# Mutating a nanobody against valine–tRNA ligase

The target was valine–tRNA ligase from *Mesorhizobium* sp., possibly a single domain of it: MLSDATICLPLGSLVDLSAKKARLEKAIAKTEQETDRIARKLSNEKFVANANPDVVAAERERLGELASLKLALTRISEAG

The starting nanobody, numbered sequentially along its chain, was: QVQLVESGGGLVQVGGSLRLSCVVSGSVIIIALMGWYRQAPGKRREMVADITSGGGTGYAGSVKGRFTISRDNAKKTSYLQMNNVKPEDTGVYYCRLLAFTSYWGQGTQVTVSS

This is the structural model for those sequences.
């Protein structure tokens, strides 16, 4: 009978989907936290004016990389 | 080309309220932080409030509890709600956008009168 096998599968599938979603949400939150940290640093006009130009450039590049990562993770999360 | 358009400035009575808006137009890949700065005559430009893409807010001590910053990511807009305004809040208010570098608006005048 189809019904007995079907009942067992849906519960296991819901737990797996919940775990995958939780990992993606954690990855998105971690990406956002690092983005916020870099944004605060780059918003500090004294830091930007006084720091080694190579350090500032690296922070700008990392900000761009995090933006791309957040978009990718968000697309995966929404696609399900 | 990125443009920042401020609106909502003007004359407001002491104790009153005013809401400033800043709309970002043009192609922007990232908006990591939006902020409001102000400059009174004879003083340096100072940070008033800012908000990160993650929603973390910061305020100058002189406005904490009276001003609230918010942003609408879909509309690429930041808002500064100014409540219980004081004469020392008078100045030109500038919108700031941090992408890879900073962009600034041309400013909007806020004048607090008694």
């Amino acid at each position: 009978m189809l019904s007995d096998a079907t009942i067992c599968l849906p519960l296991g599938s819901l737990v797996d989907l919940s775990a995958k979603k939780a990992r993606l949400e954690k990855a998105i939150a971690k990406t956002e936290q690092e983005t916020d940290r870099i944004a605060r640093k780059l918003s500090n006009e004294k830091f930007v004016a006084n720091a080694n130009p190579d350090v500032v450039a690296a922070e700008r590049e990392r900000l761009g990389e995090l933006a791309s990562l957040k978009l990718a993770l968000t697309r995966i999360s929404e696609a399900g | 080309q990125v443009q920042l358009v401020e609106s909502g400035g003007g004359l407001v009575q002491v104790g009153g309220s005013l809401r400033l808006s800043c709309v970002v137009s043009g192609s922007v890949i990232i908006i990591a932080l939006m902020g409001w700065y102000r400059q009174a005559p004879g003083k340096r430009r100072e940070m008033v409030a800012d908000i990160t893409s993650g929603g973390g807010t910061g305020y100058a001590g002189s406005v904490k509890g009276r001003f609230t910053i918010s942003r609408d990511n879909a509309k690429k807009t930041s808002y500064l709600q100014m409540n219980n305004v004081k004469p020392e809040d008078t100045g030109v208010y500038y919108c700031r956008l941090l992408a890879f570098t900073s962009y600034w608006g041309q400013g909007t005048q806020v004048t607090v009168s008694s």

Every structure and outcome here was predicted by computation, and none was measured.

## Step 1: p.Thr57Val/p.Leu98Phe

The mutations p.Thr57Val/p.Leu98Phe were predicted to be strongly deleterious, so the starting design remained the running best. The nanobody's Thr57, in CDR2, had only grazed target Arg40, while Leu98, in CDR3, lay against target Ala39, Leu42 and Ser43. The variant could not be placed reliably on the target. A rigid phenyl ring may have been too bulky for leucine's site, although the valine could also have contributed.

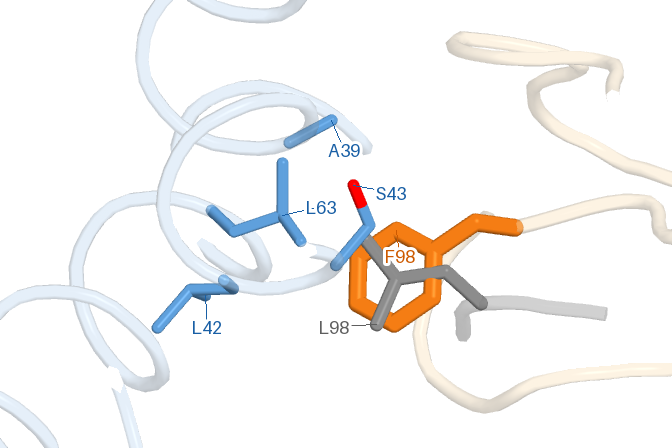
The p.Leu98Phe site, with the old side chain in gray, the new one in orange, and target Ala39, Leu42, Ser43 and Leu63 in blue. In every panel, a dashed line is a polar contact in that particular model; the text goes by what most predictions agree on, which may be fewer bonds.

## Step 2: p.Ser53Tyr/p.Gly58Trp

With p.Ser53Tyr/p.Gly58Trp in CDR2, predicted affinity decreased sharply, and both mutations were dropped. Ser53 had formed a hydrogen bond to target Glu32, and Gly58 had sat just within reach of target Arg40. No dependable binding arrangement emerged for the variant. Replacing two small residues with large aromatics may have crowded the interface or reshaped the loop.

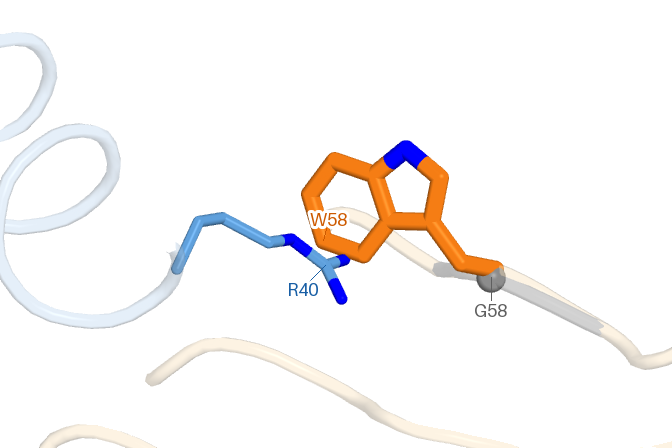
The p.Gly58Trp site beside target Arg40, with the variant overlaid on the earlier design's pose.

## Step 3: p.Ile30Val/p.Gly58Gln

The pair p.Ile30Val/p.Gly58Gln was predicted to be roughly neutral and was not carried forward. In CDR1, Ile30 had touched target Leu63 and Ala67, whereas valine, one carbon smaller, reached only Ala67. Gln58 rested against target Arg40, which glycine had scarcely met. The loss and gain may have cancelled, or neither may have mattered much.

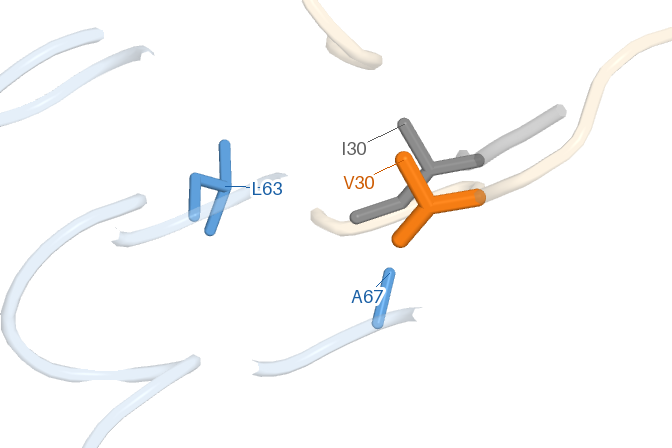
The p.Ile30Val site with target Leu63 and Ala67.

## Step 4: p.Leu98Phe/p.Thr101Trp

After p.Leu98Phe/p.Thr101Trp in CDR3, the modelled interface deteriorated severely, and the starting design stayed in place. Leu98 had fitted against target Ala39, Leu42 and Ser43, and Thr101 had brushed target Arg60. The variant's position was too uncertain to assign contacts. Phe98 had now appeared in two large setbacks, which cast suspicion on it, though it was not tested alone.

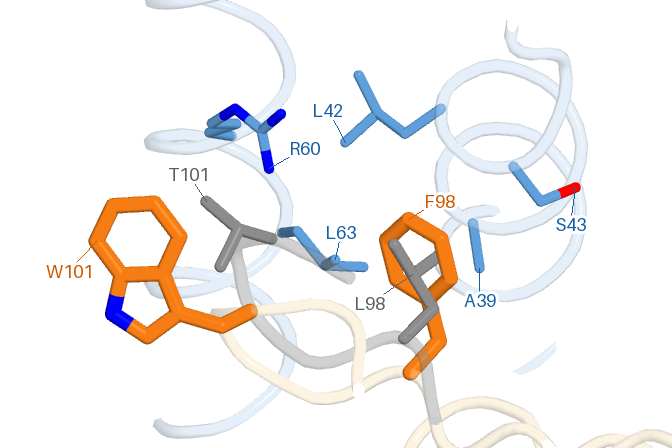
The p.Leu98Phe/p.Thr101Trp sites with target Ala39, Leu42, Ser43, Arg60 and Leu63.

## Step 5: p.Ala32Tyr/p.Gly56Ser/p.Thr101Trp

Together, p.Ala32Tyr/p.Gly56Ser/p.Thr101Trp were predicted to boost binding, and this variant became the running best. In CDR1, Tyr32 kept alanine's contact with target Leu63 and extended to Thr35. In CDR2, Ser56 retained the backbone hydrogen bond with target Arg40 and added another, as its hydroxyl allows. In CDR3, Trp101 lay against target Arg60, a reasonable pairing because a broad aromatic ring complements arginine's flat, charged end.

Elsewhere, nanobody Leu33 gained contact with target Arg40, but Ser53 and Gly54 lost their hydrogen bonds to target Glu32, and Phe100 lost contact with target Gly64. The gains apparently outweighed these losses, although no single mutation could be credited. Since Trp101 was tolerated here, Phe98 became the likelier cause of the result in step 4.

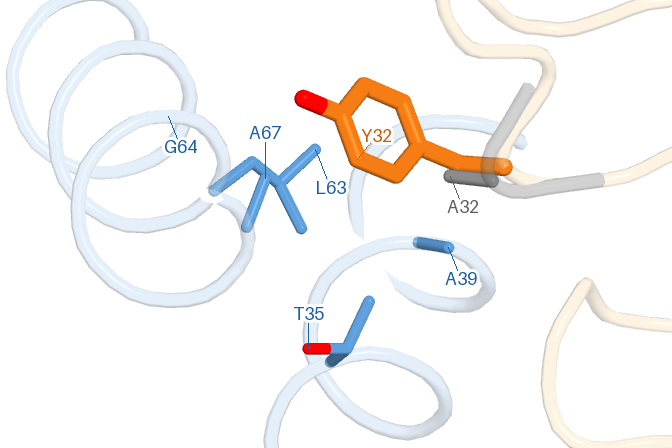
The p.Ala32Tyr site among target Thr35, Ala39, Leu63, Gly64 and Ala67.

## Step 6: p.Thr52Gln/p.Ser56Asn

Predicted affinity was far lower with p.Thr52Gln/p.Ser56Asn, and this CDR2 pair was discarded. Thr52 had hydrogen-bonded to target Asp36 while nestling against both Asp36 and Arg40, and Ser56 had bonded to that same arginine. The variant yielded no trustworthy complex. Both replacements were still polar, suggesting that side-chain length and geometry mattered at one or both positions.

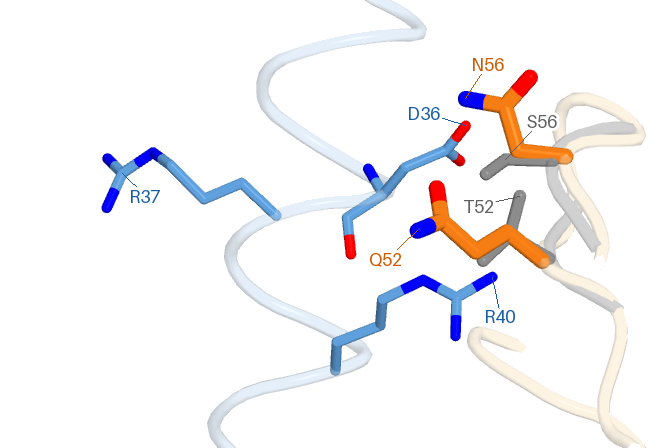
The p.Thr52Gln/p.Ser56Asn variant superimposed on the earlier design's pose, with target Asp36, Arg37 and Arg40.

## Step 7: p.Tyr32Phe/p.Thr52Lys

The combination p.Tyr32Phe/p.Thr52Lys was predicted to diminish binding greatly, leaving the running best unchanged. Its contacts could not be modelled with confidence. Phenylalanine removed only the hydroxyl from the residue lying against target Thr35 and Leu63. Lysine was the more drastic change, putting a long, positive side chain where threonine had fitted against target Asp36 and Arg40. Crowding or repulsion from the arginine was plausible, but the lost hydroxyl may also have mattered.

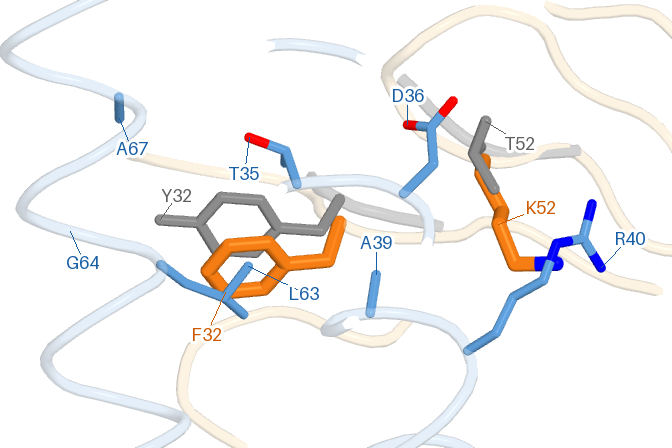
The p.Tyr32Phe/p.Thr52Lys variant overlaid on the earlier design's pose, near target residues including Thr35, Asp36, Arg40 and Leu63.

## Step 8: p.Ile29Asp/p.Leu98Ile

With p.Ile29Asp/p.Leu98Ile, the modelled interface improved, and both mutations were kept. Position 29, in CDR1, had no persistent target contact before or after. In CDR3, Leu98 had by now been touching target Ala39 and Leu42, whereas Ile98 touched Leu42 and Ser43. Nanobody Tyr37 also gained a hydrogen bond to the backbone of target Ser43, and Trp104 met target Glu45. Isoleucine has leucine's size but branches closer to the backbone, which may have seated this face better. An indirect effect of Asp29 remained possible.

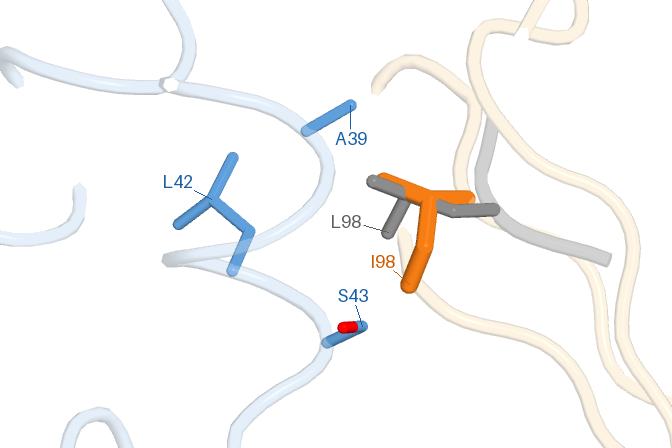
The p.Leu98Ile site with target Ala39, Leu42 and Ser43.

## Step 9: p.Gly54Ser

The single CDR2 mutation p.Gly54Ser was predicted to be beneficial and joined the running best. Glycine had offered only a backbone hydrogen bond to target Asp36. Serine hydrogen-bonded to Asp36 and also leaned on target Glu32, although nanobody Arg96 lost its contacts with target Ser43. Here the gain belonged to one mutation, probably because a small hydrogen-bond donor suited this acidic stretch of helix.

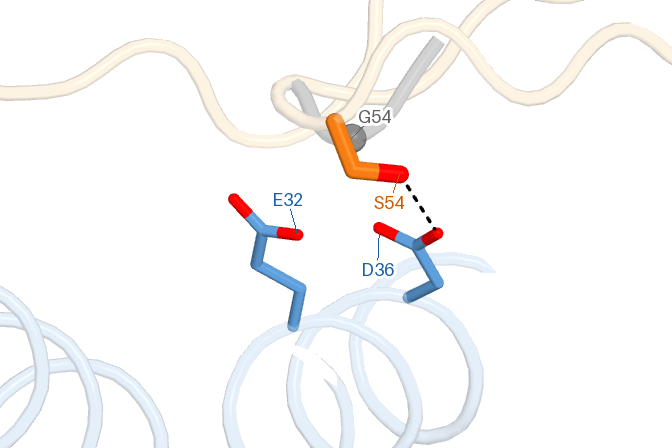
The p.Gly54Ser site beside target Glu32 and Asp36.

## Step 10: p.Asp50Leu

On its own, p.Asp50Leu made predicted affinity decrease steeply, so aspartate was retained. This CDR2 residue had formed a salt bridge with target Arg40, and without it the nanobody had no convincing placement. Leucine is broadly similar in shape but can neither balance a charge nor accept a hydrogen bond with its side chain. The salt bridge was therefore probably an anchor of the interface.

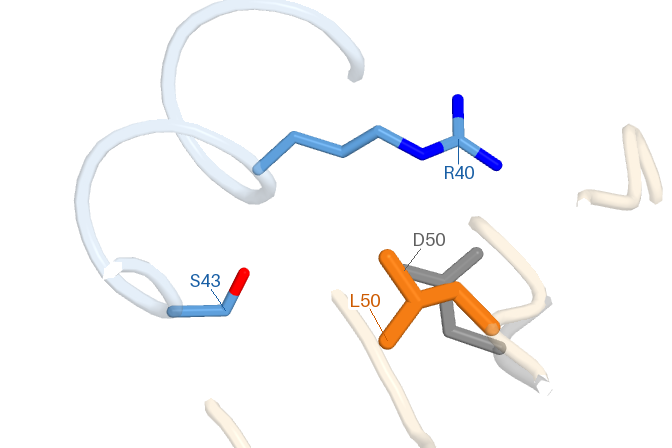
The p.Asp50Leu variant laid over the earlier design's pose, with target Arg40 and Ser43.

## Step 11: p.Tyr32Met/p.Ser56Met

Introducing p.Tyr32Met/p.Ser56Met was predicted to be highly deleterious, and neither mutation was kept. In the running best, Tyr32 touched target Thr35 and Leu63 and by now also hydrogen-bonded to the Leu63 backbone, while Ser56 bonded to target Arg40. The variant had no well-defined binding mode. Flexible, largely nonpolar methionine was presumably a poor substitute for a hydroxyl-bearing residue at one or both sites.

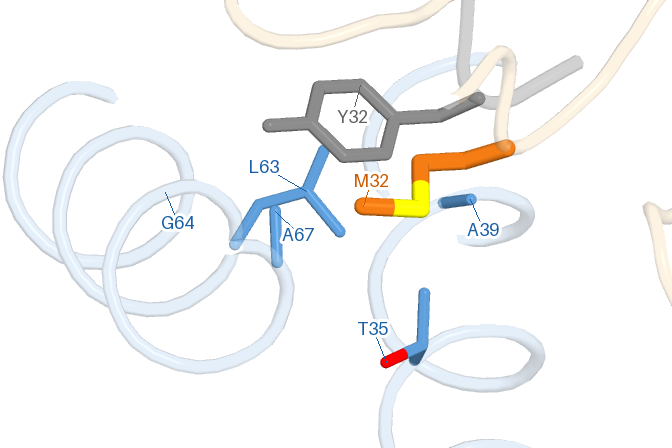
The p.Tyr32Met site with target Thr35, Ala39, Leu63, Gly64 and Ala67.

## Step 12: p.Tyr32Asp/p.Leu33Phe/p.Ile98Asn

For p.Tyr32Asp/p.Leu33Phe/p.Ile98Asn, predicted affinity was much lower, and the running best stood. Aspartate removed the ring beside target Thr35 and Leu63. Phenylalanine enlarged a CDR1 residue already resting on target Ala39, Arg40 and Ser43, and asparagine put a polar group where isoleucine had met target Leu42 and Ser43. Any of these could have spoiled the packing, and with no reliable complex their effects could not be separated.

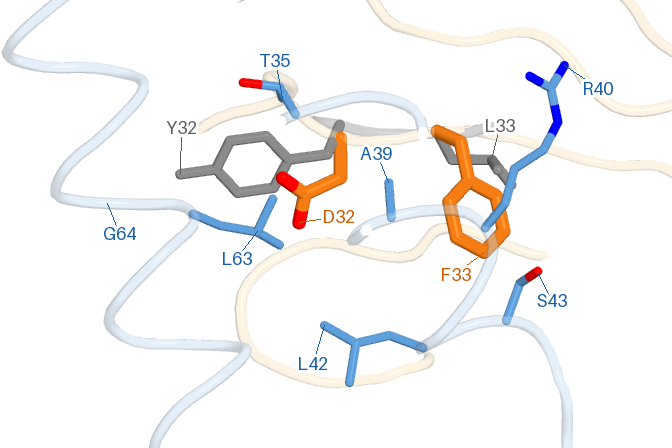
The p.Tyr32Asp/p.Leu33Phe sites overlaid on the earlier design's pose, near target residues including Thr35, Ala39, Arg40, Ser43 and Leu63.

## Step 13: p.Gly58Asp/p.Phe100Pro

After p.Gly58Asp/p.Phe100Pro, predicted affinity increased, giving a new running best. In CDR3, Pro100 packed against target Arg60, replacing the backbone hydrogen bond that Phe100 had made to it. In CDR2, Asp58, like glycine, only skimmed target Arg40. Nanobody Arg96 recovered its packing against target Ser43 and its hydrogen bond to that residue's backbone, while nanobody Tyr37 and Trp104 lost the contacts gained in step 8.

These exchanges did not clearly explain the gain. Proline may have stiffened the loop, or aspartate may have attracted the arginine from a distance.

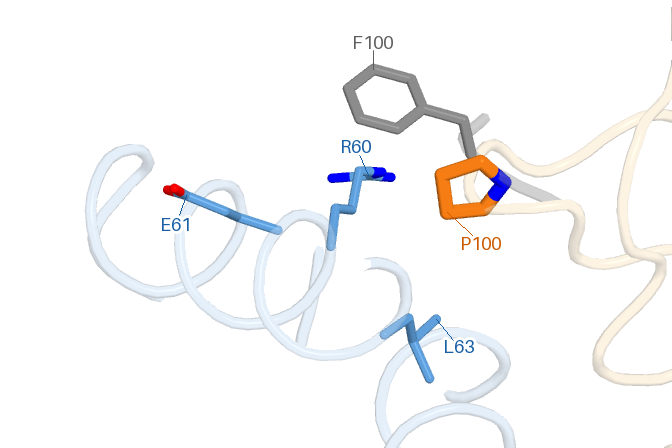
The p.Phe100Pro site with target Arg60, Glu61 and Leu63.

## Step 14: p.Ser56Asp/p.Pro100Ile

The mutations p.Ser56Asp/p.Pro100Ile were predicted to diminish binding and were set aside. Asp56 kept the backbone hydrogen bond and made a salt bridge with target Arg40, but it also sat near the negative charge of target Asp36. Ile100 traded proline's packing against target Arg60 for a backbone hydrogen bond, and nanobody Tyr37 regained its bond to target Ser43. Charge repulsion, the loss of proline, or both may have outweighed the new salt bridge.

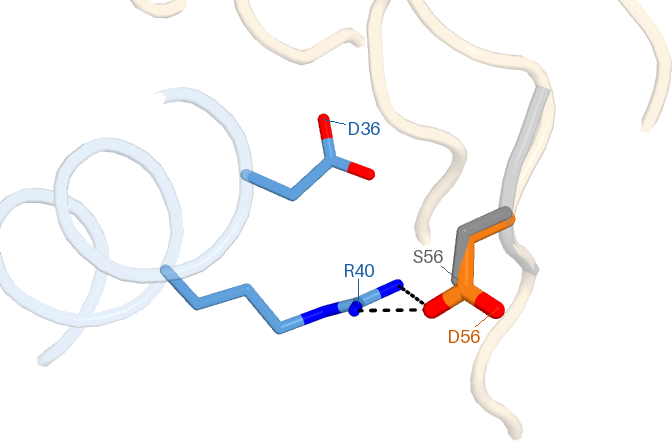
The p.Ser56Asp site with target Asp36 and Arg40.

## Step 15: p.Tyr32Asn/p.Arg96Tyr

With p.Tyr32Asn/p.Arg96Tyr, the modelled interface deteriorated, so the running best was retained. Asn32 still touched target Leu63 but lost both the bond to its backbone and the contact with Thr35. In CDR3, Tyr96 lay against target Ser43 without arginine's hydrogen bond. Nanobody Tyr37 bonded to that serine's backbone and Pro100 reached target Leu63, but nanobody Arg44 came close to the similarly charged target Lys46. The lost bonds and this repulsion offered a plausible explanation.

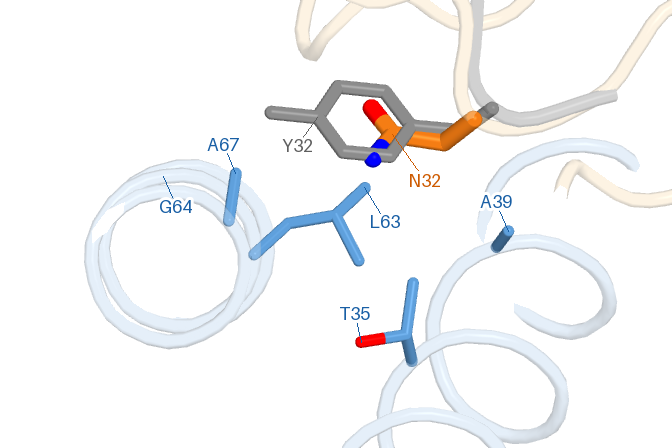
The p.Tyr32Asn site among target Thr35, Ala39, Leu63, Gly64 and Ala67.

## Step 16: p.Ser54Arg

The CDR2 mutation p.Ser54Arg was predicted to be deleterious, and serine stayed. Arginine replaced serine's hydrogen bond to target Asp36 with a salt bridge and spread across Glu32, Gln33 and Asp36. However, nanobody Leu33 lost contact with target Ser43, as did Thr52 with target Arg40. The long side chain may have gained its local contacts at the expense of the surrounding fit.

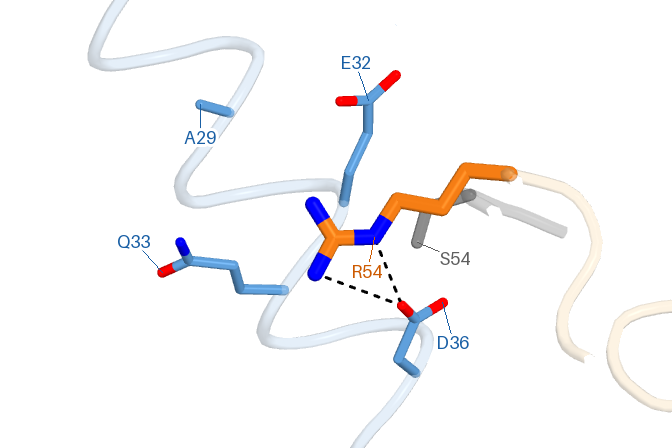
The p.Ser54Arg site with target Ala29, Glu32, Gln33 and Asp36.

## Step 17: p.Ser54Glu/p.Arg96Lys

With p.Ser54Glu/p.Arg96Lys, predicted affinity was lower, and the pair was not adopted. Glu54 touched target Glu32 and Asp36 and formed a salt bridge with Lys70, but it lost serine's hydrogen bond and brought a negative charge near Glu32. Lys96 kept the bond to the backbone of target Ser43, gave up the packing there, and paired with target Glu45. The acidic surroundings of Glu54 may have offset both salt bridges, although a cost from lysine could not be excluded.

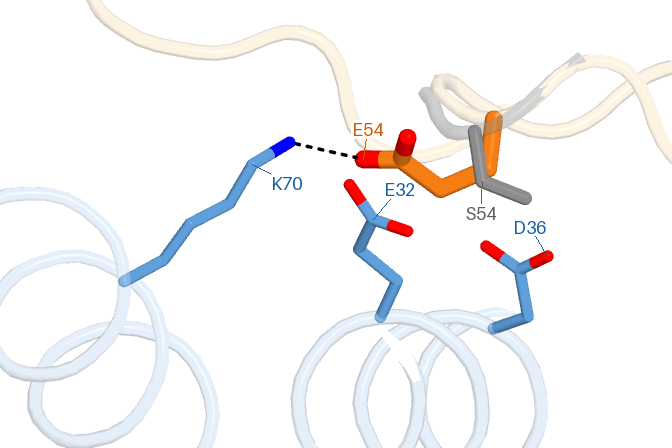
The p.Ser54Glu site with target Glu32, Asp36 and Lys70.

## The resulting design

The overall best design came from step 13, and its predicted affinity was far higher than that of the starting nanobody. It carried p.Ile29Asp/p.Ala32Tyr/p.Gly54Ser/p.Gly56Ser/p.Gly58Asp/p.Leu98Ile/p.Phe100Pro/p.Thr101Trp, and its interface was modelled with confidence.

Its sequence was: QVQLVESGGGLVQVGGSLRLSCVVSGSVDIIYLMGWYRQAPGKRREMVADITSSGSTDYAGSVKGRFTISRDNAKKTSYLQMNNVKPEDTGVYYCRLIAPWSYWGQGTQVTVSS

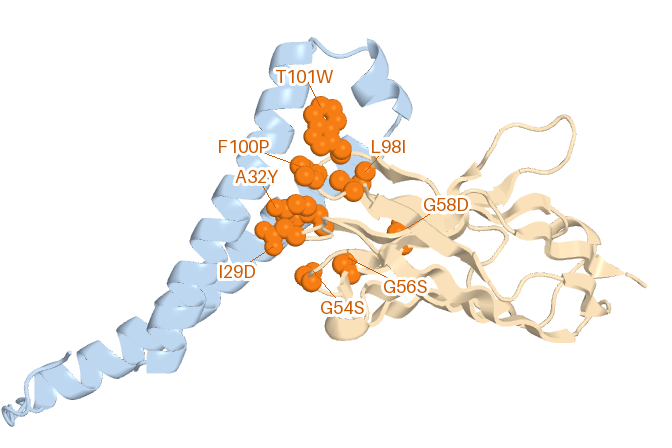
The whole final complex, with the target in pale blue, the nanobody in pale orange, and side chains that differ from the start as orange spheres.

## What this target wants from a binder

The predictions favored short, polar CDR2 side chains against the target's charged Glu32, Asp36 and Arg40. Single mutations supported the nanobody's Asp50 and Ser54 most directly, while the case for Thr52 and Ser56 rested on combined changes.

Around this polar center, they favored closely fitted packing: Tyr32 against target Thr35 and Leu63, aliphatic Leu33 and Ile98 along the target helix from Ala39 to Ser43, and the rings of Pro100 and Trp101 against target Arg60. These preferences also came from combined mutations. Arg96 bonded to the backbone of target Ser43, and framework Arg45, which was never varied, paired with target Glu45.

The predictions argued against removing the charge at nanobody position 50, and they disfavored variants with longer side chains at 52, 54 or 56, phenylalanine or asparagine at 98, or a replacement for Tyr32. A new salt bridge was not enough to raise predicted affinity when it came with a nearby like charge or with lost packing.